The target is 50S ribosomal protein L25 from Buchnera aphidicola.

Target sequence: MIIIYGEERIHTGKSASRRLRKNNNQIPSIIYGPKKPILHISLDHNTVFHLQQNNNFNNCLLTIKIAHKSYVVSVHAVQRHCFKKKILHIDFLYQ

Starting nanobody, numbered sequentially along the chain: DVQLQASGGGSVQAGGSLRLSCVASQNLGSDIPMGWYRQVPGSQRERVALIQDDEIVYAGSVEGRFTISRDNAKNSIYLQMNNLKPEDSAVYYCRADDSKTYWGQGTQVTVSS

Folding the sequences together gives this model.
């Protein structure tokens, strides 16, 4: 089971997402699924990038820990930069 | 099982508008996420817009230009696409994430310069 630590986002949207990626090297992400609210989070880019290269990240269950809460999720969609080795956004599905 | 029927694609000049429709074969409830995805040949599908209850999420590349909406009485979601660009050309699919993931068959959008 892969465990990733993240933080809940207060500010979302295009401008905030650009600042997260540029200034904090974070990936803006969301968790959604049937009958559960959408959760807006941020993840460390280097941590996720290395997991994708060294593990079957896109095809397995993950645990995302945010403060004292844990969410079991799977990767649902990934948006990548077309030229850079950079992950722009990840959609996760609650499990 | 749920069937999703997407329509409304077509050809348009850059700067133009299109409206996509997706009809579900049954009522899914507003708490079931539904959305629009697009795919260019040779690439993975990317999420364009998602709606669940009263919350909406857009891809950064379309924010401010595209609007997703849901009409629960008609079991439908829509995508209003304004100020279209050639890079918006793709097959657009609707998706619903209920007990299973259901995909529509897609509708082609072609934007010429």
């Amino acid at each position: 089971m892969i465990i990733i630590y993240g933080e809940e986002r207060i500010h979302t949207g295009k401008s905030a997402s650009r600042r997260l990626r540029k200034n904090n090297n974070q990936i803006p992400s969301i968790i959604y699924g049937p009958k559960k609210p959408i959760l807006h989070i941020s993840l460390d880019h280097n941590t996720v990038f290395h997991l994708q290269q060294n593990n079957n990240f896109n095809n397995c269950l993950l645990t995302i820990k945010i403060a004292h809460k844990s969410y079991v999720v799977s990767v649902h969609a990934v948006q990548r930069h077309c030229f850079k080795k950079k992950i722009l956004h990840i959609d996760f599905l609650y499990q | 099982d749920v069937q999703l029927q997407a329509s409304g694609g077509g050809s348009v000049q850059a700067g133009g508008s299109l409206r996509l429709s997706c009809v579900a074969s049954q009522n899914l409830g507003s708490d079931i996420p539904m959305g629009w995805y697009r795919q260019v040949p040779g690439s993975q599908r990317e999420r364009v817009a998602l709606i669940q209850d009263d919350e909406i999420v857009y891809a950064g590349s379309v924010e401010g230009r595209f609007t997703i909406s849901r009409d629960n009485a008609k079991n439908s979601i829509y995508l209003q696409m304004n100020n279209l660009k050639p890079e918006d050309s793709a097959v657009y699919y609707c998706r619903a994430d209920d007990s299973k993931t259901y995909w529509g068959q897609g509708t082609q959008v072609t934007v010429s310069s």

All structures and effects described here were predicted, and none comes from a binding measurement.

## Step 1: V57N/D98G

The starting nanobody was the first reference, the design against which mutations were judged. Its V57, in CDR2, packed on target I30, while D98 in CDR3 grazed target P34. V57N/D98G was expected to weaken binding greatly, and no reliable complex emerged. A polar amide may have suited I30 poorly, or glycine may have loosened CDR3.

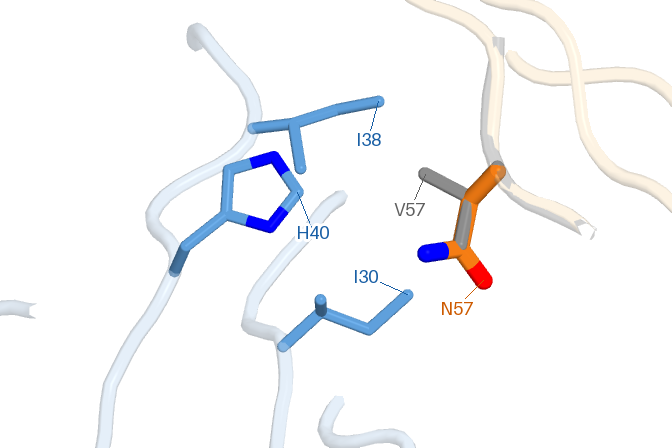
V57N laid onto the reference pose near target I30, I38 and H40, with the old side chain gray, the new one orange and target residues blue. Only one of the repeated predictions is pictured each time, with dashes for its possible hydrogen bonds; the text counts only contacts that most of the models share.

## Step 2: V57I/D98I

The same two binder positions, beside target I30 and P34, both became isoleucine. Predicted binding was sharply diminished, again without a trustworthy pose. Keeping position 57 hydrophobic was not enough in this pair, although either mutation could have been responsible.

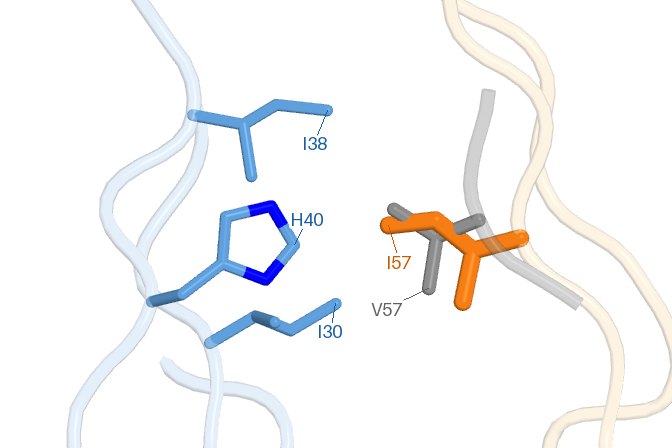
V57I with target I30, I38 and H40.

## Step 3: I32W

Binder I32, in CDR1, packed against target P34. The computed verdict on I32W was much worse binding, with no dependable placement on the target. Tryptophan often stacks well on proline, but its broad, rigid ring probably did not fit where the compact isoleucine had sat.

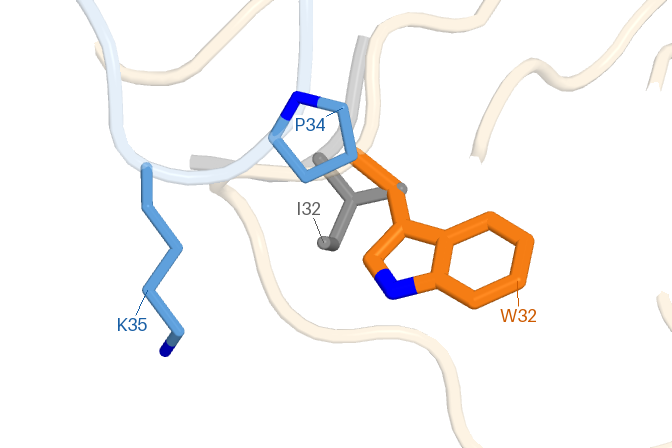
I32W beside target P34 and K35.

## Step 4: I32F/D97S

Besides I32 on target P34, this step changed binder D97 in CDR3, which hydrogen-bonded to target H76 and packed on L93. I32F/D97S was expected to weaken binding severely, and the pose became uncertain. A second aromatic at 32 fitted the idea of limited room, but losing the carboxylate at 97 may also have contributed.

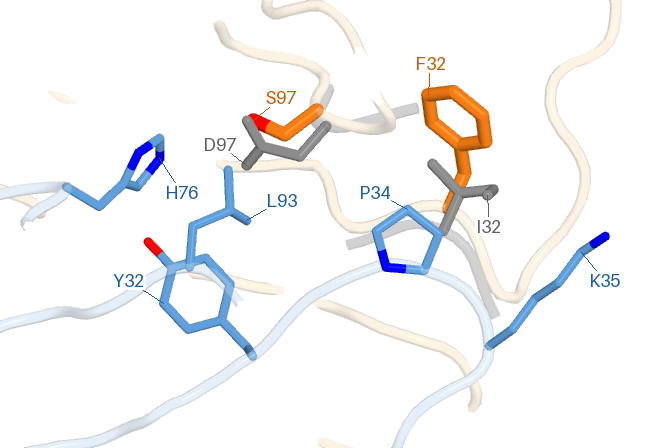
I32F/D97S among target Y32, P34, K35, H76 and L93.

## Step 5: E55M/D97G

Binder E55, in CDR2, lay against target I38 and hydrogen-bonded to H40, much as D97 paired with target H76. Modelled binding fell steeply with E55M/D97G, leaving no credible complex. Neither new residue could offer a carboxylate to its histidine, a plausible cause, though the two losses could not be separated.

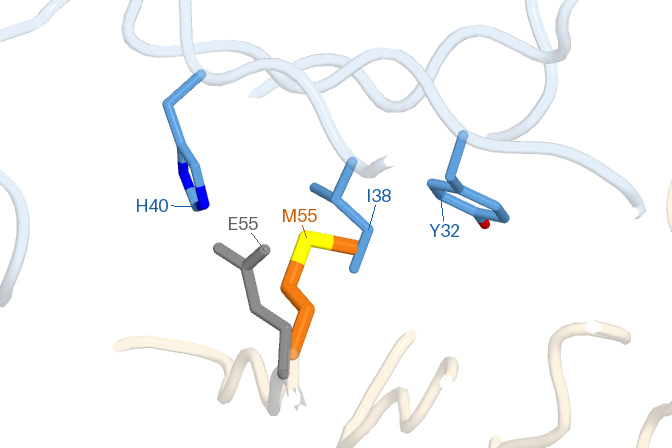
E55M superimposed on the reference pose, with target Y32, I38 and H40.

## Step 6: D53N/A59I

Neither D53 nor A59, both in the binder's CDR2, had a steady contact with the target. The predicted verdict on D53N/A59I was improved binding, and it became the reference.

I59 now packed on target Q79, N53 still had no steady partner, and binder framework residue R47 lost its hydrogen bond to target H89. The larger side chain at 59 may have extended the interface, but removing the charge at 53 could also have helped.

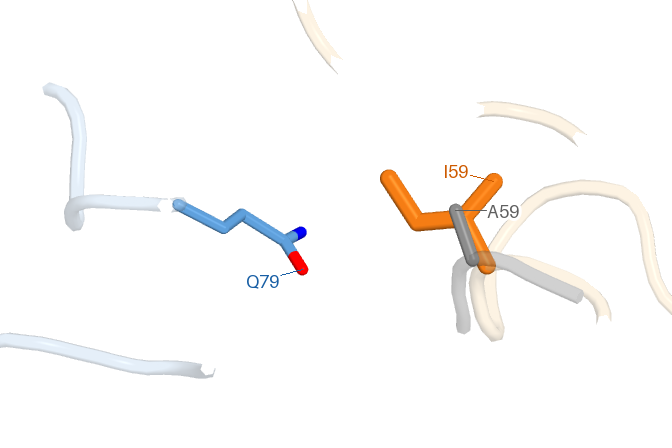
A59I next to target Q79.

## Step 7: T101S

Binder T101, in CDR3, made only glancing contact with target H76 and L93. T101S was expected to improve binding and was carried into the reference. Serine, one methyl group smaller, brushed H76 alone. No new contact explained the gain.

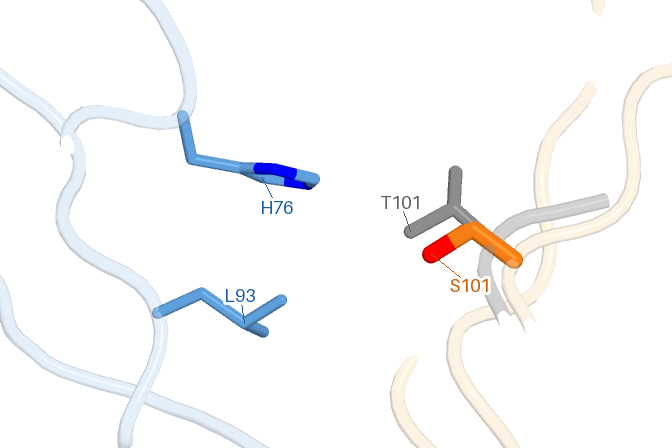
T101S near target H76 and L93.

## Step 8: S101Q

Binder S101, just within reach of target H76, next became glutamine. Computed binding was essentially unaffected, so serine stayed. Q101 brushed target L93 instead, and binder D97 lost its hydrogen bond to H76. That bond was apparently dispensable in this setting, or its loss was offset.

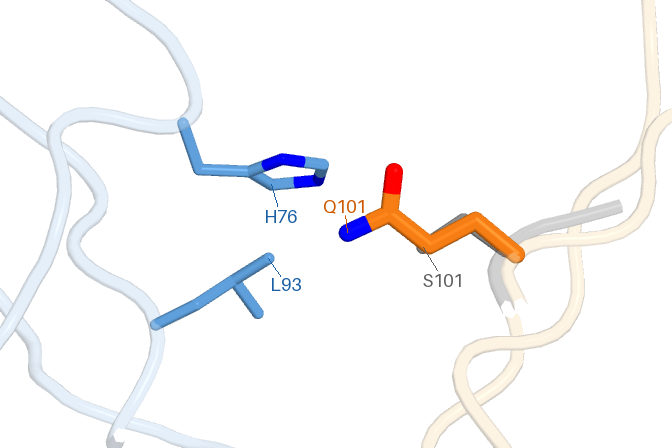
S101Q with target H76 and L93.

## Step 9: R95Q

Binder R95, in CDR3, both packed on target H76 and hydrogen-bonded to it. The modelled verdict on R95Q was better binding, making this the new reference.

The glutamine only skimmed H76, while binder D97 gained packing against that histidine. Removing a long, positive side chain may have let the aspartate settle closer. A residue with visible contacts was therefore not necessarily the best occupant of its position.

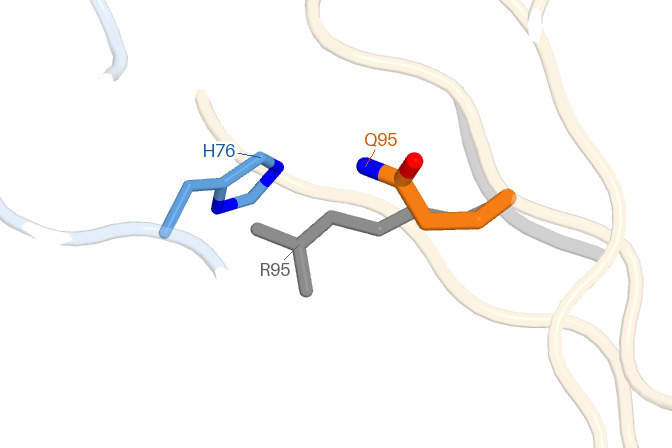
R95Q beside target H76.

## Step 10: E55Y

Binder E55, resting on target I38 and bonded to H40, was now changed alone. E55Y was predicted to weaken binding drastically, and no convincing pose remained. Like methionine in step 5, tyrosine offered a nonpolar surface but no negative charge. The site probably preferred glutamate's combination of a slim stem for I38 and a carboxylate for H40.

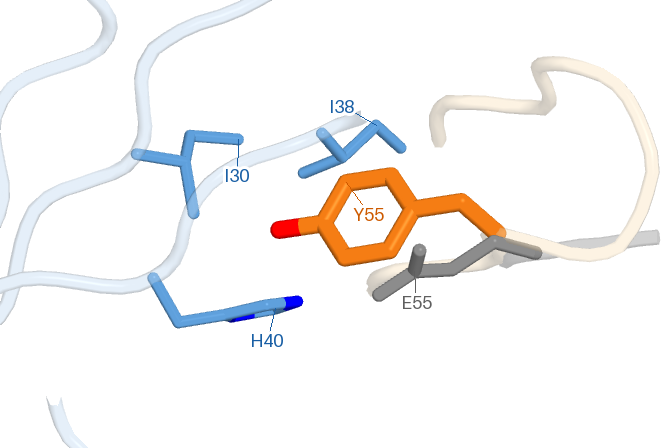
E55Y placed on the reference pose, with target I30, I38 and H40.

## Step 11: D31G/D97R

Binder D31, in CDR1, packed on target K35 and shared a backbone-to-backbone hydrogen bond with it. D97 bonded to target H76 and packed on both H76 and L93. Predicted binding was diminished by D31G/D97R, and the reference stood.

G31 kept the backbone bond, which needed no side chain, but lost the packing. R97 retained only L93. Elsewhere, binder P33 gained packing on target P34, and binder Y37 on target H76. These additions evidently did not make up for the changes at two acidic positions, each beside a potentially positive partner.

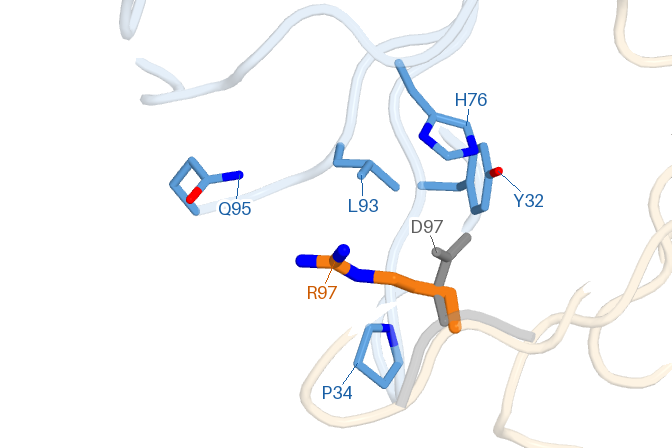
D97R among target Y32, P34, H76, L93 and Q95.

## Step 12: P33W/V57L

Binder P33, in CDR1, sat against target Y32 and G33, while V57 now only lightly touched target I30, I38 and H40. The computed verdict on P33W/V57L was far worse binding, with no reliable pose. Tryptophan could have crowded the target and removed proline's restraint on the loop, though leucine's share was unknown.

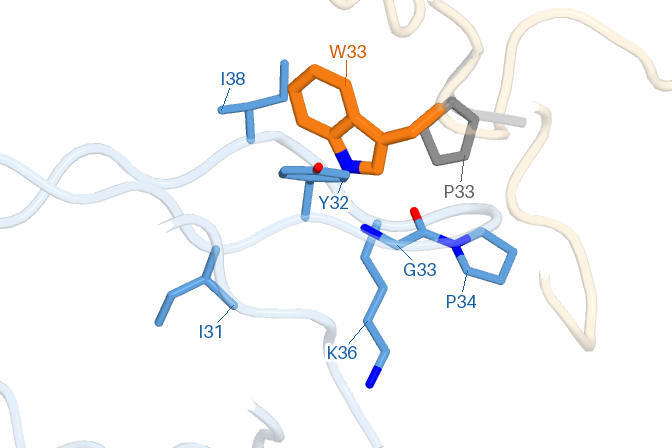
P33W overlaid on the reference pose, with target I31, Y32, G33, P34, K36 and I38.

## Step 13: D97F

This step changed only binder D97, the partner of target H76 and L93. D97F was expected to weaken binding and was not kept. The ring packed on target G33, P34 and L93 but left H76, as arginine had. Since step 8 had tolerated losing the hydrogen bond, the cost may have come from abandoning H76 altogether, or from added bulk and lost charge.

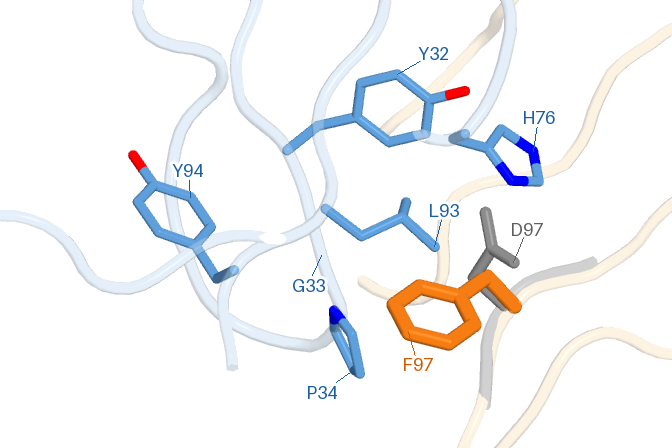
D97F among target Y32, G33, P34, H76, L93 and Y94.

## Step 14: Q52V/I56K

In CDR2, binder Q52 hydrogen-bonded to the backbone of target G33 and K36 and packed on I38. I56 had no steady target contact. Modelled binding was enhanced by Q52V/I56K, and both mutations entered the reference.

V52 kept the I38 packing without the hydrogen bonds, and K56 found no steady partner. Buried polar groups must give up bound water, so glutamine's bonds may have been worth little compared with a compact hydrophobic fit. Replacing a possibly exposed isoleucine at 56 could also have helped.

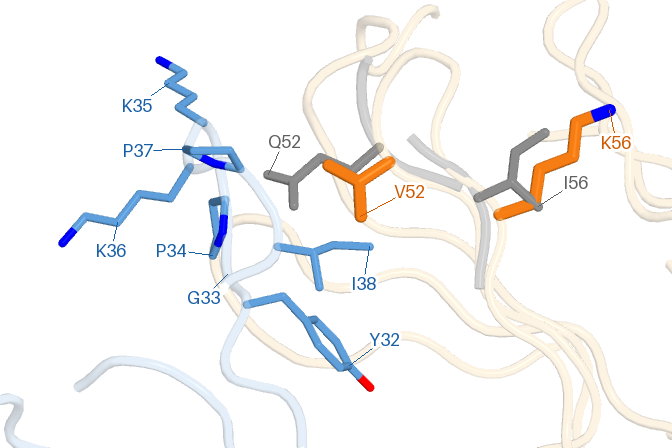
Q52V/I56K with the target stretch from Y32 to I38.

## Step 15: D31Y/V57T

Binder D31 lay against target K35 and bonded to its backbone, and V57 skirted target I30, I38 and H40. The predicted verdict on D31Y/V57T was greatly worsened binding, without a dependable complex. Tyrosine removed a negative charge near the lysine, while threonine put a hydroxyl near two isoleucines. Either could have been costly.

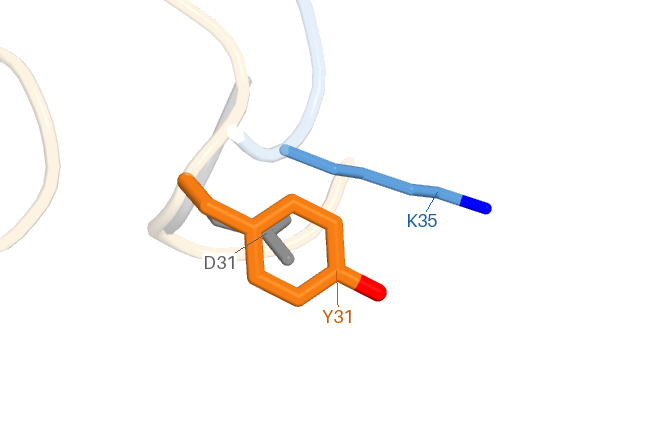
D31Y laid onto the reference pose beside target K35.

## Step 16: K56T

Binder K56 had no lasting contact with the target. K56T was expected to leave binding about as it was, and lysine was retained. Threonine made no steady contact either, suggesting that the gain in step 14 had not depended on a positive charge here.

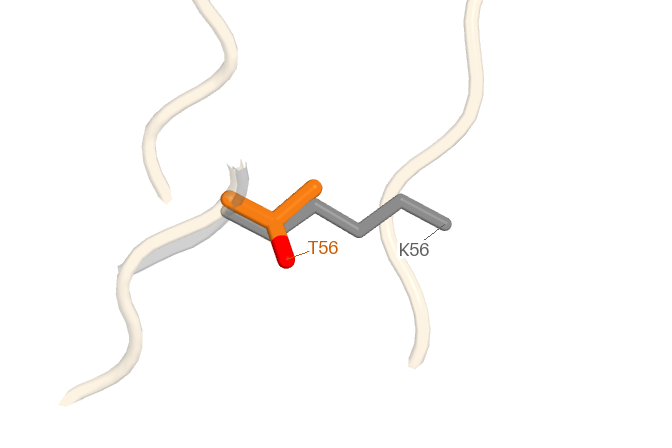
K56T, with no target residue close enough to be drawn.

## Step 17: D98Y

Binder D98 only grazed target P34. Computed binding was largely unaffected by D98Y, and the reference stayed. Tyrosine touched P34 just as lightly. This tolerance cast more suspicion on position 57 in steps 1 and 2, although glycine and isoleucine at 98 were never tested alone.

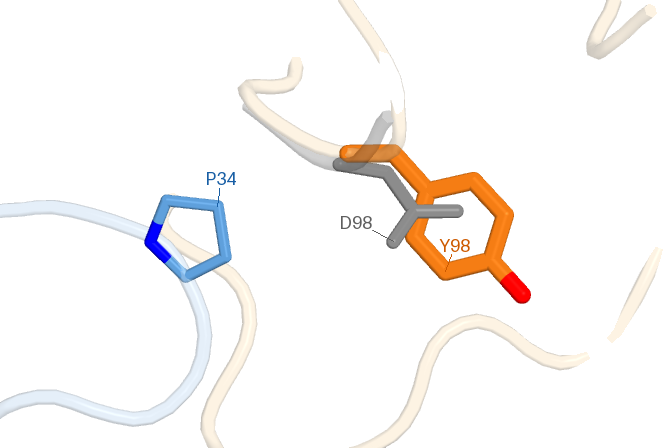
D98Y near target P34.

## Step 18: P33T

Binder P33 packed on target Y32, G33 and P34. The modelled verdict on P33T was much weaker binding, and the pose could no longer be trusted. Threonine is close to proline in size, so crowding alone was an unlikely explanation. Together with step 12, this suggested that the proline ring held CDR1 in shape or fitted this surface especially well.

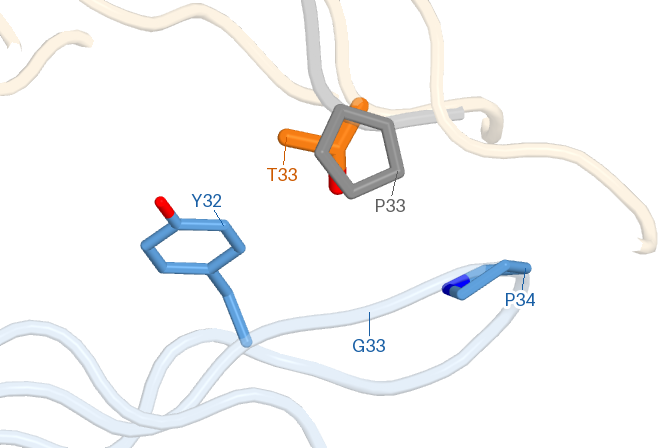
P33T against target Y32, G33 and P34.

## What the predictions favored

The best design was the reference from step 14, carrying Q52V/D53N/I56K/A59I/R95Q/T101S. It had a confidently modelled interface and was predicted to bind far better than the starting nanobody.

Final sequence: DVQLQASGGGSVQAGGSLRLSCVASQNLGSDIPMGWYRQVPGSQRERVALIVNDEKVYIGSVEGRFTISRDNAKNSIYLQMNNLKPEDSAVYYCQADDSKSYWGQGTQVTVSS

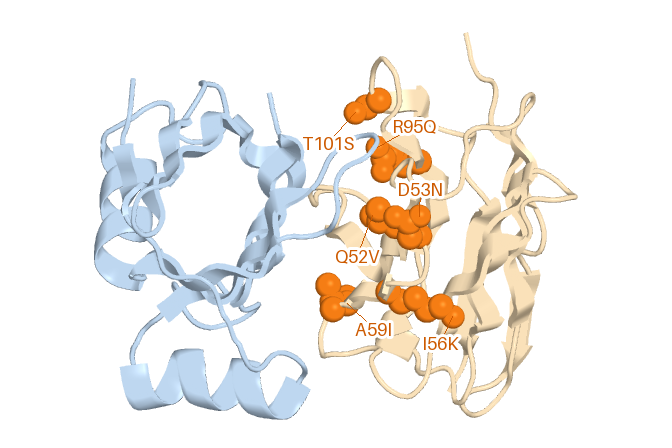
The final complex, with the target pale blue, the binder pale orange and side chains that differ from the start as orange spheres.

Along target Y32 to K35, the predictions favored the original CDR1: compact, aliphatic I32, proline at 33, and D31 lying on the lysine with a backbone hydrogen bond. Beside this, binder L50 and V52 supplied hydrophobic packing on target I38, with L50 also reaching Y32. Binder I59 added packing on target Q79, the binder's G60 backbone bonded to target K14, and binder R47 formed a salt bridge with target D91.

At the two target histidines, the predictions favored acidic side chains, binder E55 for H40 and D97 for H76, each also packing on a hydrophobic neighbor. Near H76, they preferred glutamine to arginine at binder 95 and serine to threonine at 101. Binder positions 56 and 98 tolerated the changes made there singly.

The predictions argued against aromatic rings at binder 32, 55 and 97, and against replacing P33. Keeping V57 was the cautious choice, since every variant that changed it fared much worse, though always alongside a second mutation. Overall, the modelled target favored compact hydrophobic packing and well-placed carboxylates over added bulk at established contacts.